# Designing a minibinder against ribosomal protein bS18-alanine N-acetyltransferase

A phenylalanine on a surface strand, flanked by leucine and isoleucine, gives this site a hydrophobic patch that both contacting helices of the starting binder reach. The target is the bacterial ribosomal protein bS18-alanine N-acetyltransferase, and the binder has 68 residues. Every structure here, and every gain, loss or tie in binding, is a computational estimate rather than a measurement.

Target sequence: MEGVKIRDMSHDDLPAVLKIADQSFTTPWSLSSFEYELGSRDAVLKVAELNGTLIGYVCIRAFLDITHVMDLALIKEHRQLGVGGMLFLEALQEIKEARPDTEHITLEVRESNTAARKLYEKFGFREKGRRKEYYSSPNEDGIIMGLDLNKVVPE

Starting binder: NNEEPRKDVQRKMAGPIQFAIERYKNDPAKMKELIRALTQSLEFTPDELARDYGFDKELVLETIREYQ

The two are predicted to dock like this:
Amino acid sequence: MEGVKIRDMSHDDLPAVLKIADQSFTTPWSLSSFEYELGSRDAVLKVAELNGTLIGYVCIRAFLDITHVMDLALIKEHRQLGVGGMLFLEALQEIKEARPDTEHITLEVRESNTAARKLYEKFGFREKGRRKEYYSSPNEDGIIMGLDLNKVVPE
Amino acid sequence: NNEEPRKDVQRKMAGPIQFAIERYKNDPAKMKELIRALTQSLEFTPDELARDYGFDKELVLETIREYQ
Repeated sequence: MEGVKIRDMSHDDLPAVLKIADQSFTTPWSLSSFEYELGSRDAVLKVAELNGTLIGYVCIRAFLDITHVMDLALIKEHRQLGVGGMLFLEALQEIKEARPDTEHITLEVRESNTAARKLYEKFGFREKGRRKEYYSSPNEDGIIMGLDLNKVVPE
Repeated sequence: NNEEPRKDVQRKMAGPIQFAIERYKNDPAKMKELIRALTQSLEFTPDELARDYGFDKELVLETIREYQ
């Protein structure tokens, strides 16, 4: 994890972000969708950079007292749990500072993505529900996970 | 033209939206807060909210007038 820098995503990052998304998801967002979120006051988009090369990104969005993780992805060579955690925590910190009324964090993950589900459980996320065949290529259920910030002891 | 990106974001937010609807369904003030967030942050139209989530369209229009 040494040498990894987390910083705000910019429009110039999008070609590299799109490559990471294509590698990570069978139905990735388009350029225009990332541009839409970059222009939103309610979204936080960050990139992870190693030696000038983008290795991951995260997109989260605040909505009332809920913050939802829209995307989190790393290139195959750096799918280490630590970088994903750095991205998530940096984006979450920025949202919590801007929107201190956030009470819930939510995300969705493929049922089969056991590594991600275990990582989120270590952060205190619990399964809240299931969306049947939410994911495609292949068809697969999505697990809805939630973290209730009111039950997390500050410091 | 933001039609497709807007819909992509709205699709990813369906879970949080349903979560908020369930929590607020018996709280009119919170339902107005939800409608404001849906129309402003996520750019839903009144027709879309009525069609896709069953909102009372007149309540949606009233809420929009109050926050514009």

The phenylalanine is target F63, and its neighbours are L64 and I66. Binder helix 1 runs from the target's helical S33 and Y36, past W29, M70 and H68, to the D65 loop. Helix 2 lies against target R61, F63 and L64. Each design is compared with the incumbent, the best so far, which is initially the starting binder.

## The F63 patch and the course of helix 1

With R11->Q, F19->P and L34->S, predicted binding goes down. In helix 1, binder R11 only grazes the target, but F19 rests on target I66 and H104, and neither replacement holds a steady contact. In helix 2, S34 keeps target L64 and loses F63. The pose shifts too. Lost hydrophobic surface and a mid-helix proline are plausible causes, though the mutations cannot be separated.

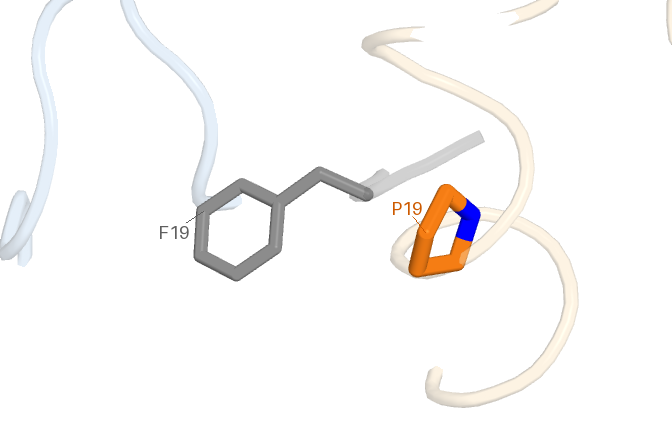
F19->P, with the old binder laid onto the new pose, the old side chain gray and the new one orange; target residues, blue in these close-ups, are too distant to be drawn. Here and below, any dashes link polar atoms that lie close in one sampled model; some don't hold up in repeat predictions, and the text doesn't count them.

A37->L in the binder is expected to leave affinity for the target roughly intact. Leucine touches target F63 and L64, as alanine does. Binder P16 and A20 gain contact with F63 while L38 and L42 lose it, so the extra bulk seems merely to redistribute the packing. The incumbent stays.

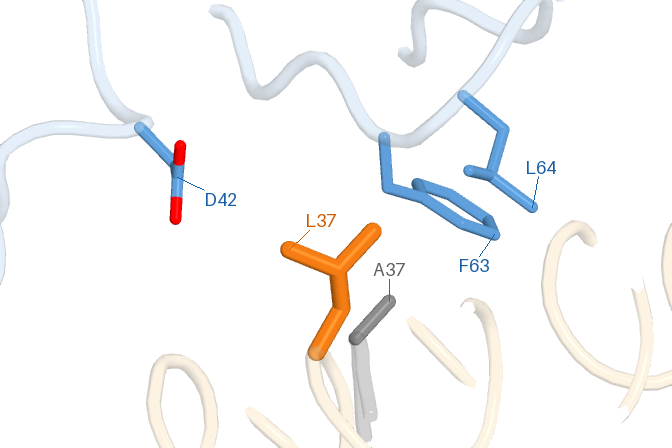
A37->L beside target D42, F63 and L64.

After P5->K and P16->N, modelled binding deteriorates sharply. Binder P5, early in helix 1, packs against target S32, S33 and Y36, and lysine lets go of S33. Further along, N16 adds target F63 to the H68 contact that proline makes, while binder V9 loses target R61. Both mutations exchange a compact ring for a flexible polar side chain, and either could be responsible.

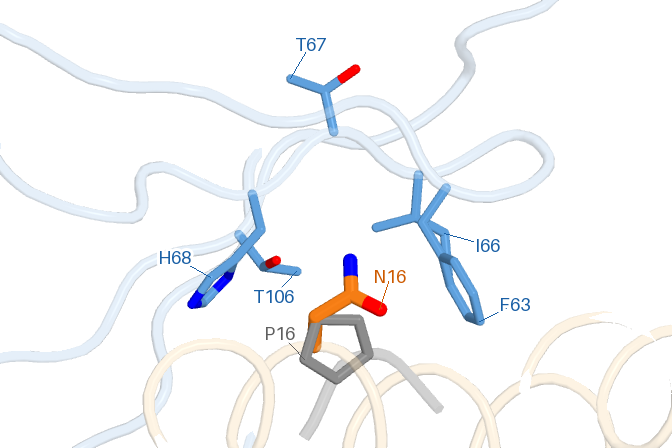
P16->N among target F63, I66, H68 and T106.

## The W29 pocket, H68 and the D65 loop

Carrying K12->S, the binder is predicted to attach about as firmly as before. The helix 1 lysine lies on target W29 and M70, hydrogen-bonds to the M70 backbone and forms a salt bridge with D71. Serine gives up those polar links but hydrogen-bonds to W29, still touches M70 and keeps the backbone bond to H68. The salt bridge therefore looks replaceable, although a tie leaves K12 in place.

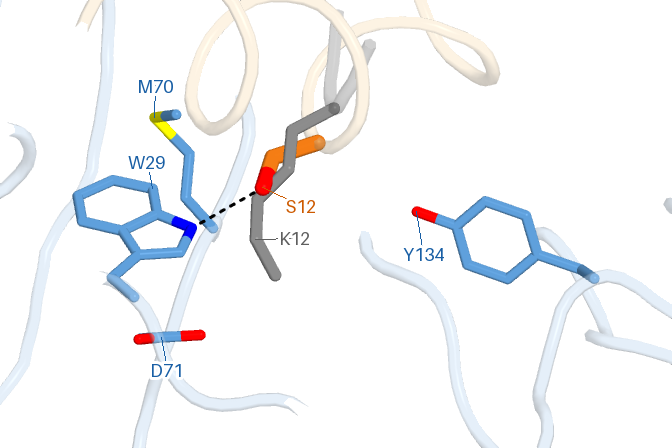
K12->S with target W29, M70, D71 and Y134.

Introduced into this binder, R23->N has little effect on computed binding. Arginine, late in helix 1, forms a salt bridge with target D65, whereas asparagine only brushes H104. A charge pair at the rim competes with water, which may explain its low value. The mutation is not kept.

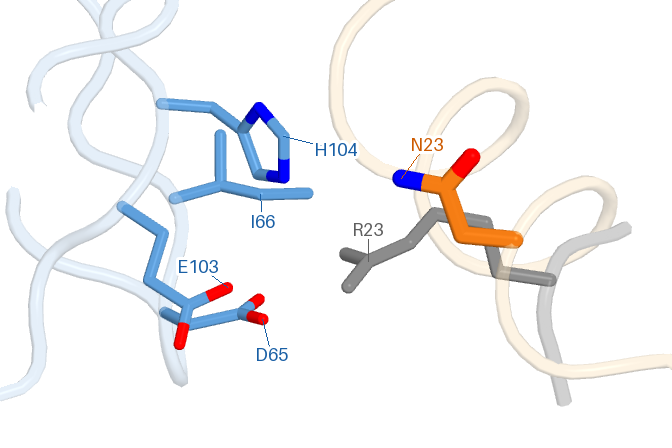
R23->N near target D65, I66, E103 and H104.

Placed in the incumbent, P16->H and L34->W shift predicted binding unfavorably. Binder H16 packs on target H68 as proline does, and W34 extends leucine's contacts with F63 and L64 to I66. The salt bridge from binder R23 disappears, but the previous design tolerates that loss. The contacts offer no clear explanation, though crowding by the larger rings is possible.

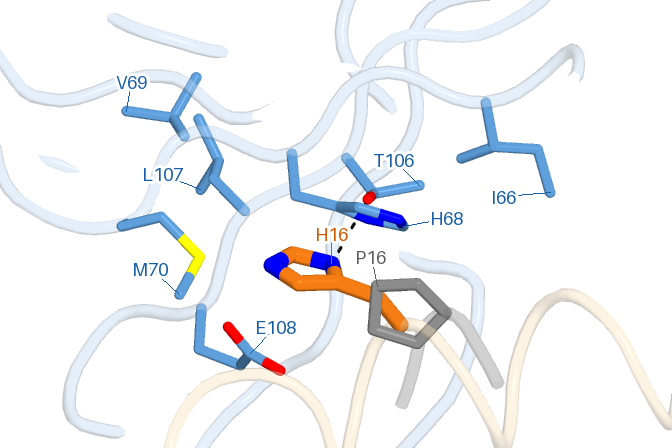
P16->H with target I66, H68, M70, T106 and E108.

With P16->Q, Y24->R and L42->W, predicted binding drops steeply. Binder Q16 reaches target F63 and I66 as well as H68, and hydrogen-bonds to the I66 backbone. R24 turns tyrosine's hydrogen bond with target D65 into a salt bridge, and W42 keeps leucine's partners, R61 and F63. Elsewhere, binder V9 loses target R61, K12 loses its bond to the M70 backbone, and M13 loses H68. The larger side chains may gain local contacts at the cost of unseating helix 1.

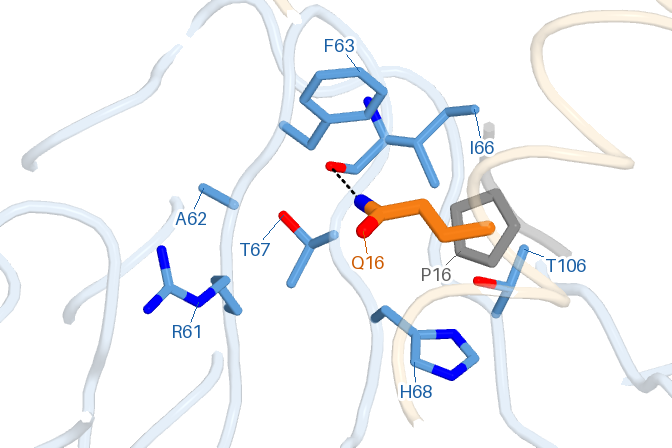
P16->Q with target F63, I66, T67 and H68.

## Around R61 and the strands beside it

D8->Q, M13->E and L42->I together are expected to lower affinity greatly. No reliable pose emerges, so the new contacts are unknown. In the incumbent, D8 hydrogen-bonds to target S33, L42 lies on R61 and F63, and M13 nestles among R61, F63, H68 and M70. Putting a charge into that largely nonpolar space is the likeliest problem, but M13->E is never tested alone.

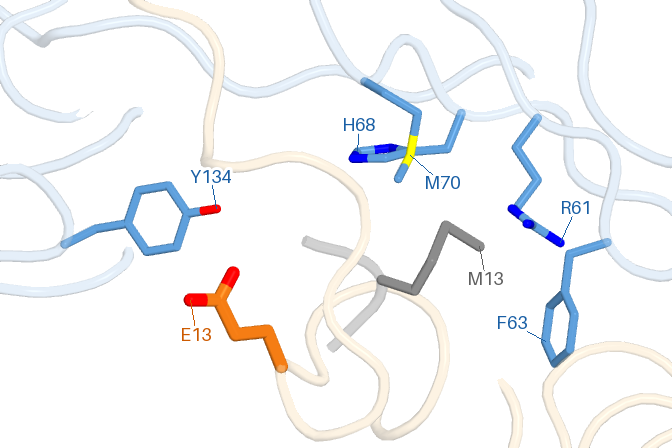
M13->E, with the variant laid onto the earlier design's pose, among target R61, F63, H68 and M70.

Modelled binding improves after S41->E, and this design becomes the incumbent. In helix 2, serine hydrogen-bonds to target D42 and R61. Glutamate loses those bonds and sits close to the like charge of D42, which would ordinarily be unfavorable. The gain belongs to this single mutation, yet the contacts do not account for it.

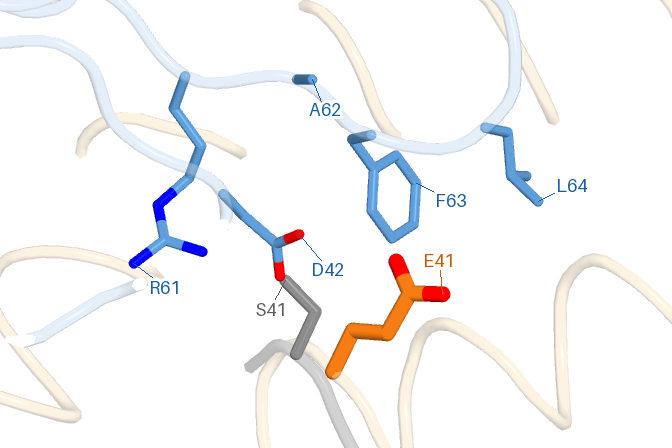
S41->E near target D42, R61, F63 and L64.

Carrying P16->G, the binder is expected to hold on with about equal firmness. Proline's packing on target I66 and H68 gives way to a backbone hydrogen bond with H68. Binder G15 and Q18 gain hydrogen bonds to target E108 and R131, while A37 loses F63 and L64 and K12 loses its bond to the M70 backbone. These exchanges appear to cancel, and P16 stays for now.

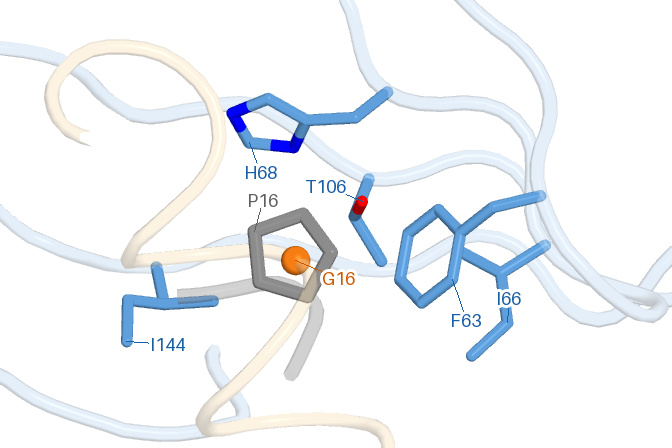
P16->G with target F63, I66, H68 and T106.

## From W29 and Y36 to the rim

The combination of K12->L, R23->K and E33->W impairs predicted binding. Binder L12 still packs on target W29 and M70 but cannot bond to D71 or the M70 backbone. K23 keeps the D65 salt bridge and adds polar links to target E103 and H104. In helix 2, W33 only skims target L64, on which glutamate packs. The start of helix 1 also loses contacts with target W29, S33 and E37. Since serine is tolerated at position 12, the missing D71 bridge is unlikely to be the whole cause.

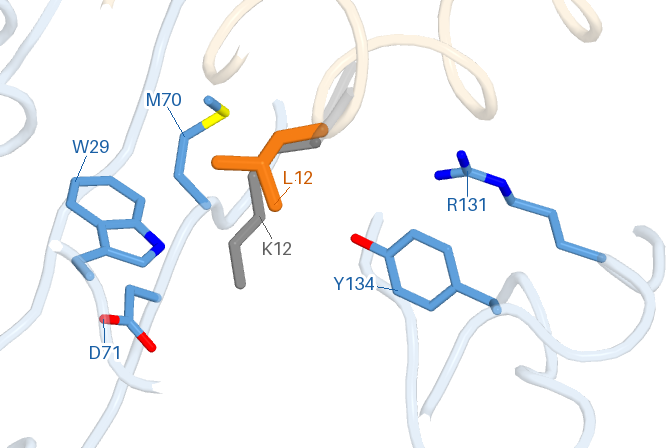
K12->L with target W29, M70, D71 and Y134.

In the incumbent, K12->R, Y24->L and E41->Y move computed binding in an unfavorable direction. Binder R12 retains the packing on target W29 and M70 but, despite its charge, does not pair with D71. L24 drops tyrosine's hydrogen bond to target D65, and Y41, replacing the beneficial glutamate, hardly meets D42 or R61. The same early helix 1 contacts vanish as with L12, hinting that bulkier ends at position 12 disturb that stretch, though neither design isolates the effect.

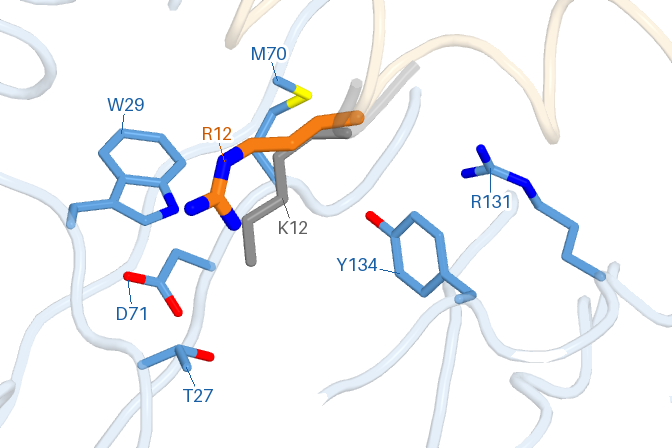
K12->R with target W29, M70, D71 and Y134.

With V9->K, F19->W and R23->N, the binding estimate falls. Binder V9 fits against target Y36, E37 and R61, whereas lysine loses E37 and brings a positive charge close to R61. W19 keeps phenylalanine's partners, I66 and H104, and N23 makes no lasting contact. R23->N is neutral alone in the starting binder, so repulsion at position 9 is a reasonable suspect, with the larger ring at 19 another.

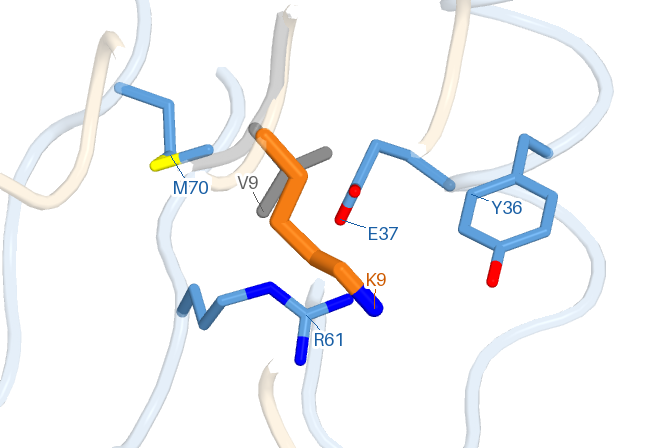
V9->K among target Y36, E37, R61 and M70.

## The flanks of helix 1 and the F63 patch

R6->I and A20->L in the binder are expected to raise affinity, and both pass into the new incumbent. Both lie in helix 1, where the original residues scarcely reach the target. I6 now packs against target Y36, and L20 against F63 and I66, although binder L42 loses R61. Matching nonpolar side chains to underused nonpolar surface probably explains the gain, but the credit cannot be divided.

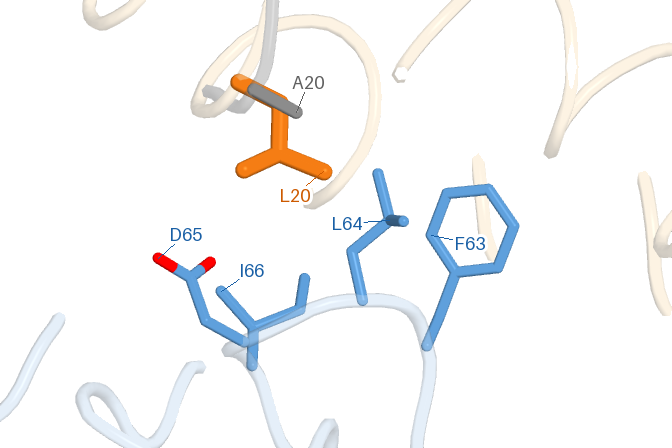
A20->L against target F63, L64, D65 and I66.

After D8->N, A14->V and P16->G, modelled binding improves, and all three are carried forward. Binder N8 still lies on target W29 and S33, without aspartate's hydrogen bond. V14 packs on target R131 and Y134, where alanine makes only glancing contact with E108 and R131, and binder R11 gains a backbone bond to Y134. G16 trades proline's packing for light contact with the strands. Glycine alone is neutral in an earlier incumbent, so the benefit may come from its companions or from the combination.

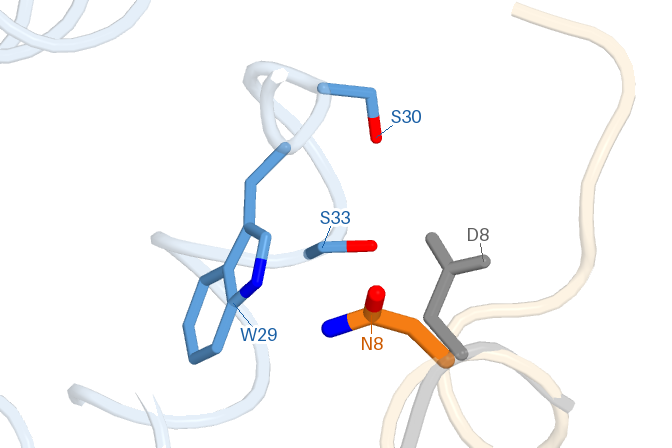
D8->N beside target W29, S30 and S33.

Carrying P5->M and L20->S, the binder is predicted to attach far less firmly. Binder L20 covers target F63, L64 and I66, while serine only just reaches I66. M5 keeps target S32 and Y36 but loses S33, as lysine does at this position. Binder N8 also leaves W29 and S33, and V9 leaves M70. Helix 1 seems to lose support at both ends.

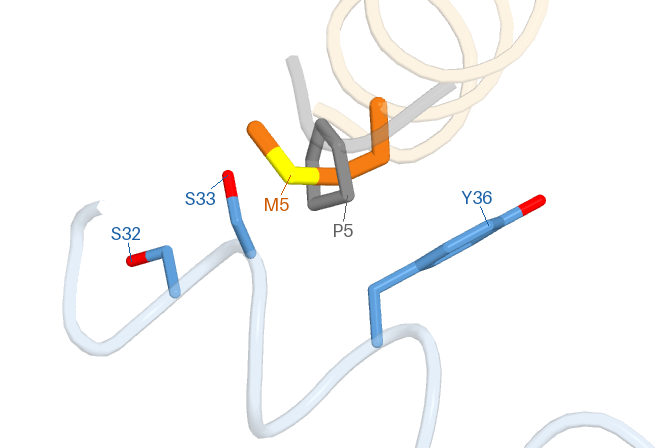
P5->M with target S32, S33 and Y36.

When introduced into this binder, L38->N impairs predicted binding. The helix 2 leucine packs on target F63, which asparagine barely reaches, and a regained bond from binder K12 to the M70 backbone does not compensate. This single mutation suggests that position 38 needs a nonpolar side chain, whether to cover the aromatic ring or to support the helix. L38 stays.

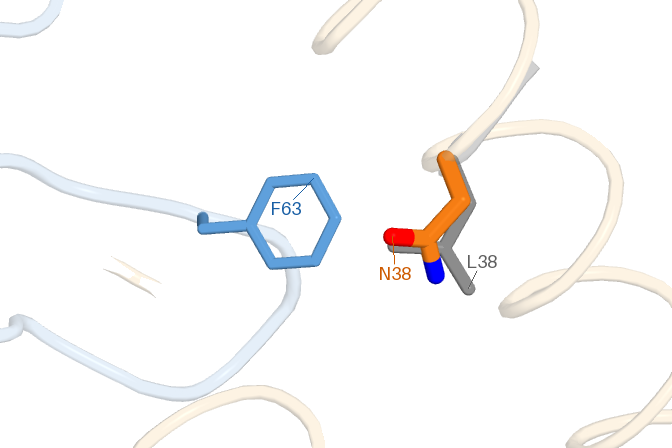
L38->N beside target F63.

## The interface as a whole

The best design carries R6->I, D8->N, A14->V, P16->G, A20->L and S41->E. It is predicted to bind far better than the starting binder, and its interface is modelled with confidence.

Best binder: NNEEPIKNVQRKMVGGIQFLIERYKNDPAKMKELIRALTQELEFTPDELARDYGFDKELVLETIREYQ

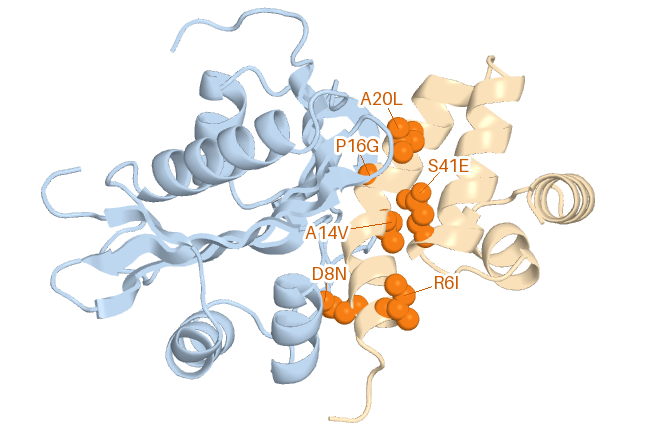
The whole final complex, with the target pale blue, the binder pale orange and the side chains that differ from the start shown as orange spheres.

The predictions favor nonpolar cover for target F63, L64 and I66, supplied by binder M13, F19, L20, L34, L38 and L42. The evidence is most direct for L38 and comes from combined mutations for the rest. Along helix 1, the favored design has compact P5 and V9 against target Y36, and V14 against R131 and Y134. Position 12 accepts lysine or serine beside target W29 and M70. Position 16 does best with proline or glycine, as every design with a larger polar residue there falls behind.

At the edges, the predictions prefer glutamate to serine at binder position 41, for unclear reasons, and the best design retains the hydrogen bond from Y24 to target D65. Salt bridges to target D65 and D71 each appear dispensable. The calculations argue against polar replacements over the F63 patch and, more tentatively, against a charge at binder position 9 or 13, proline at 19, longer side chains at 5, and extra bulk where the packing is already close.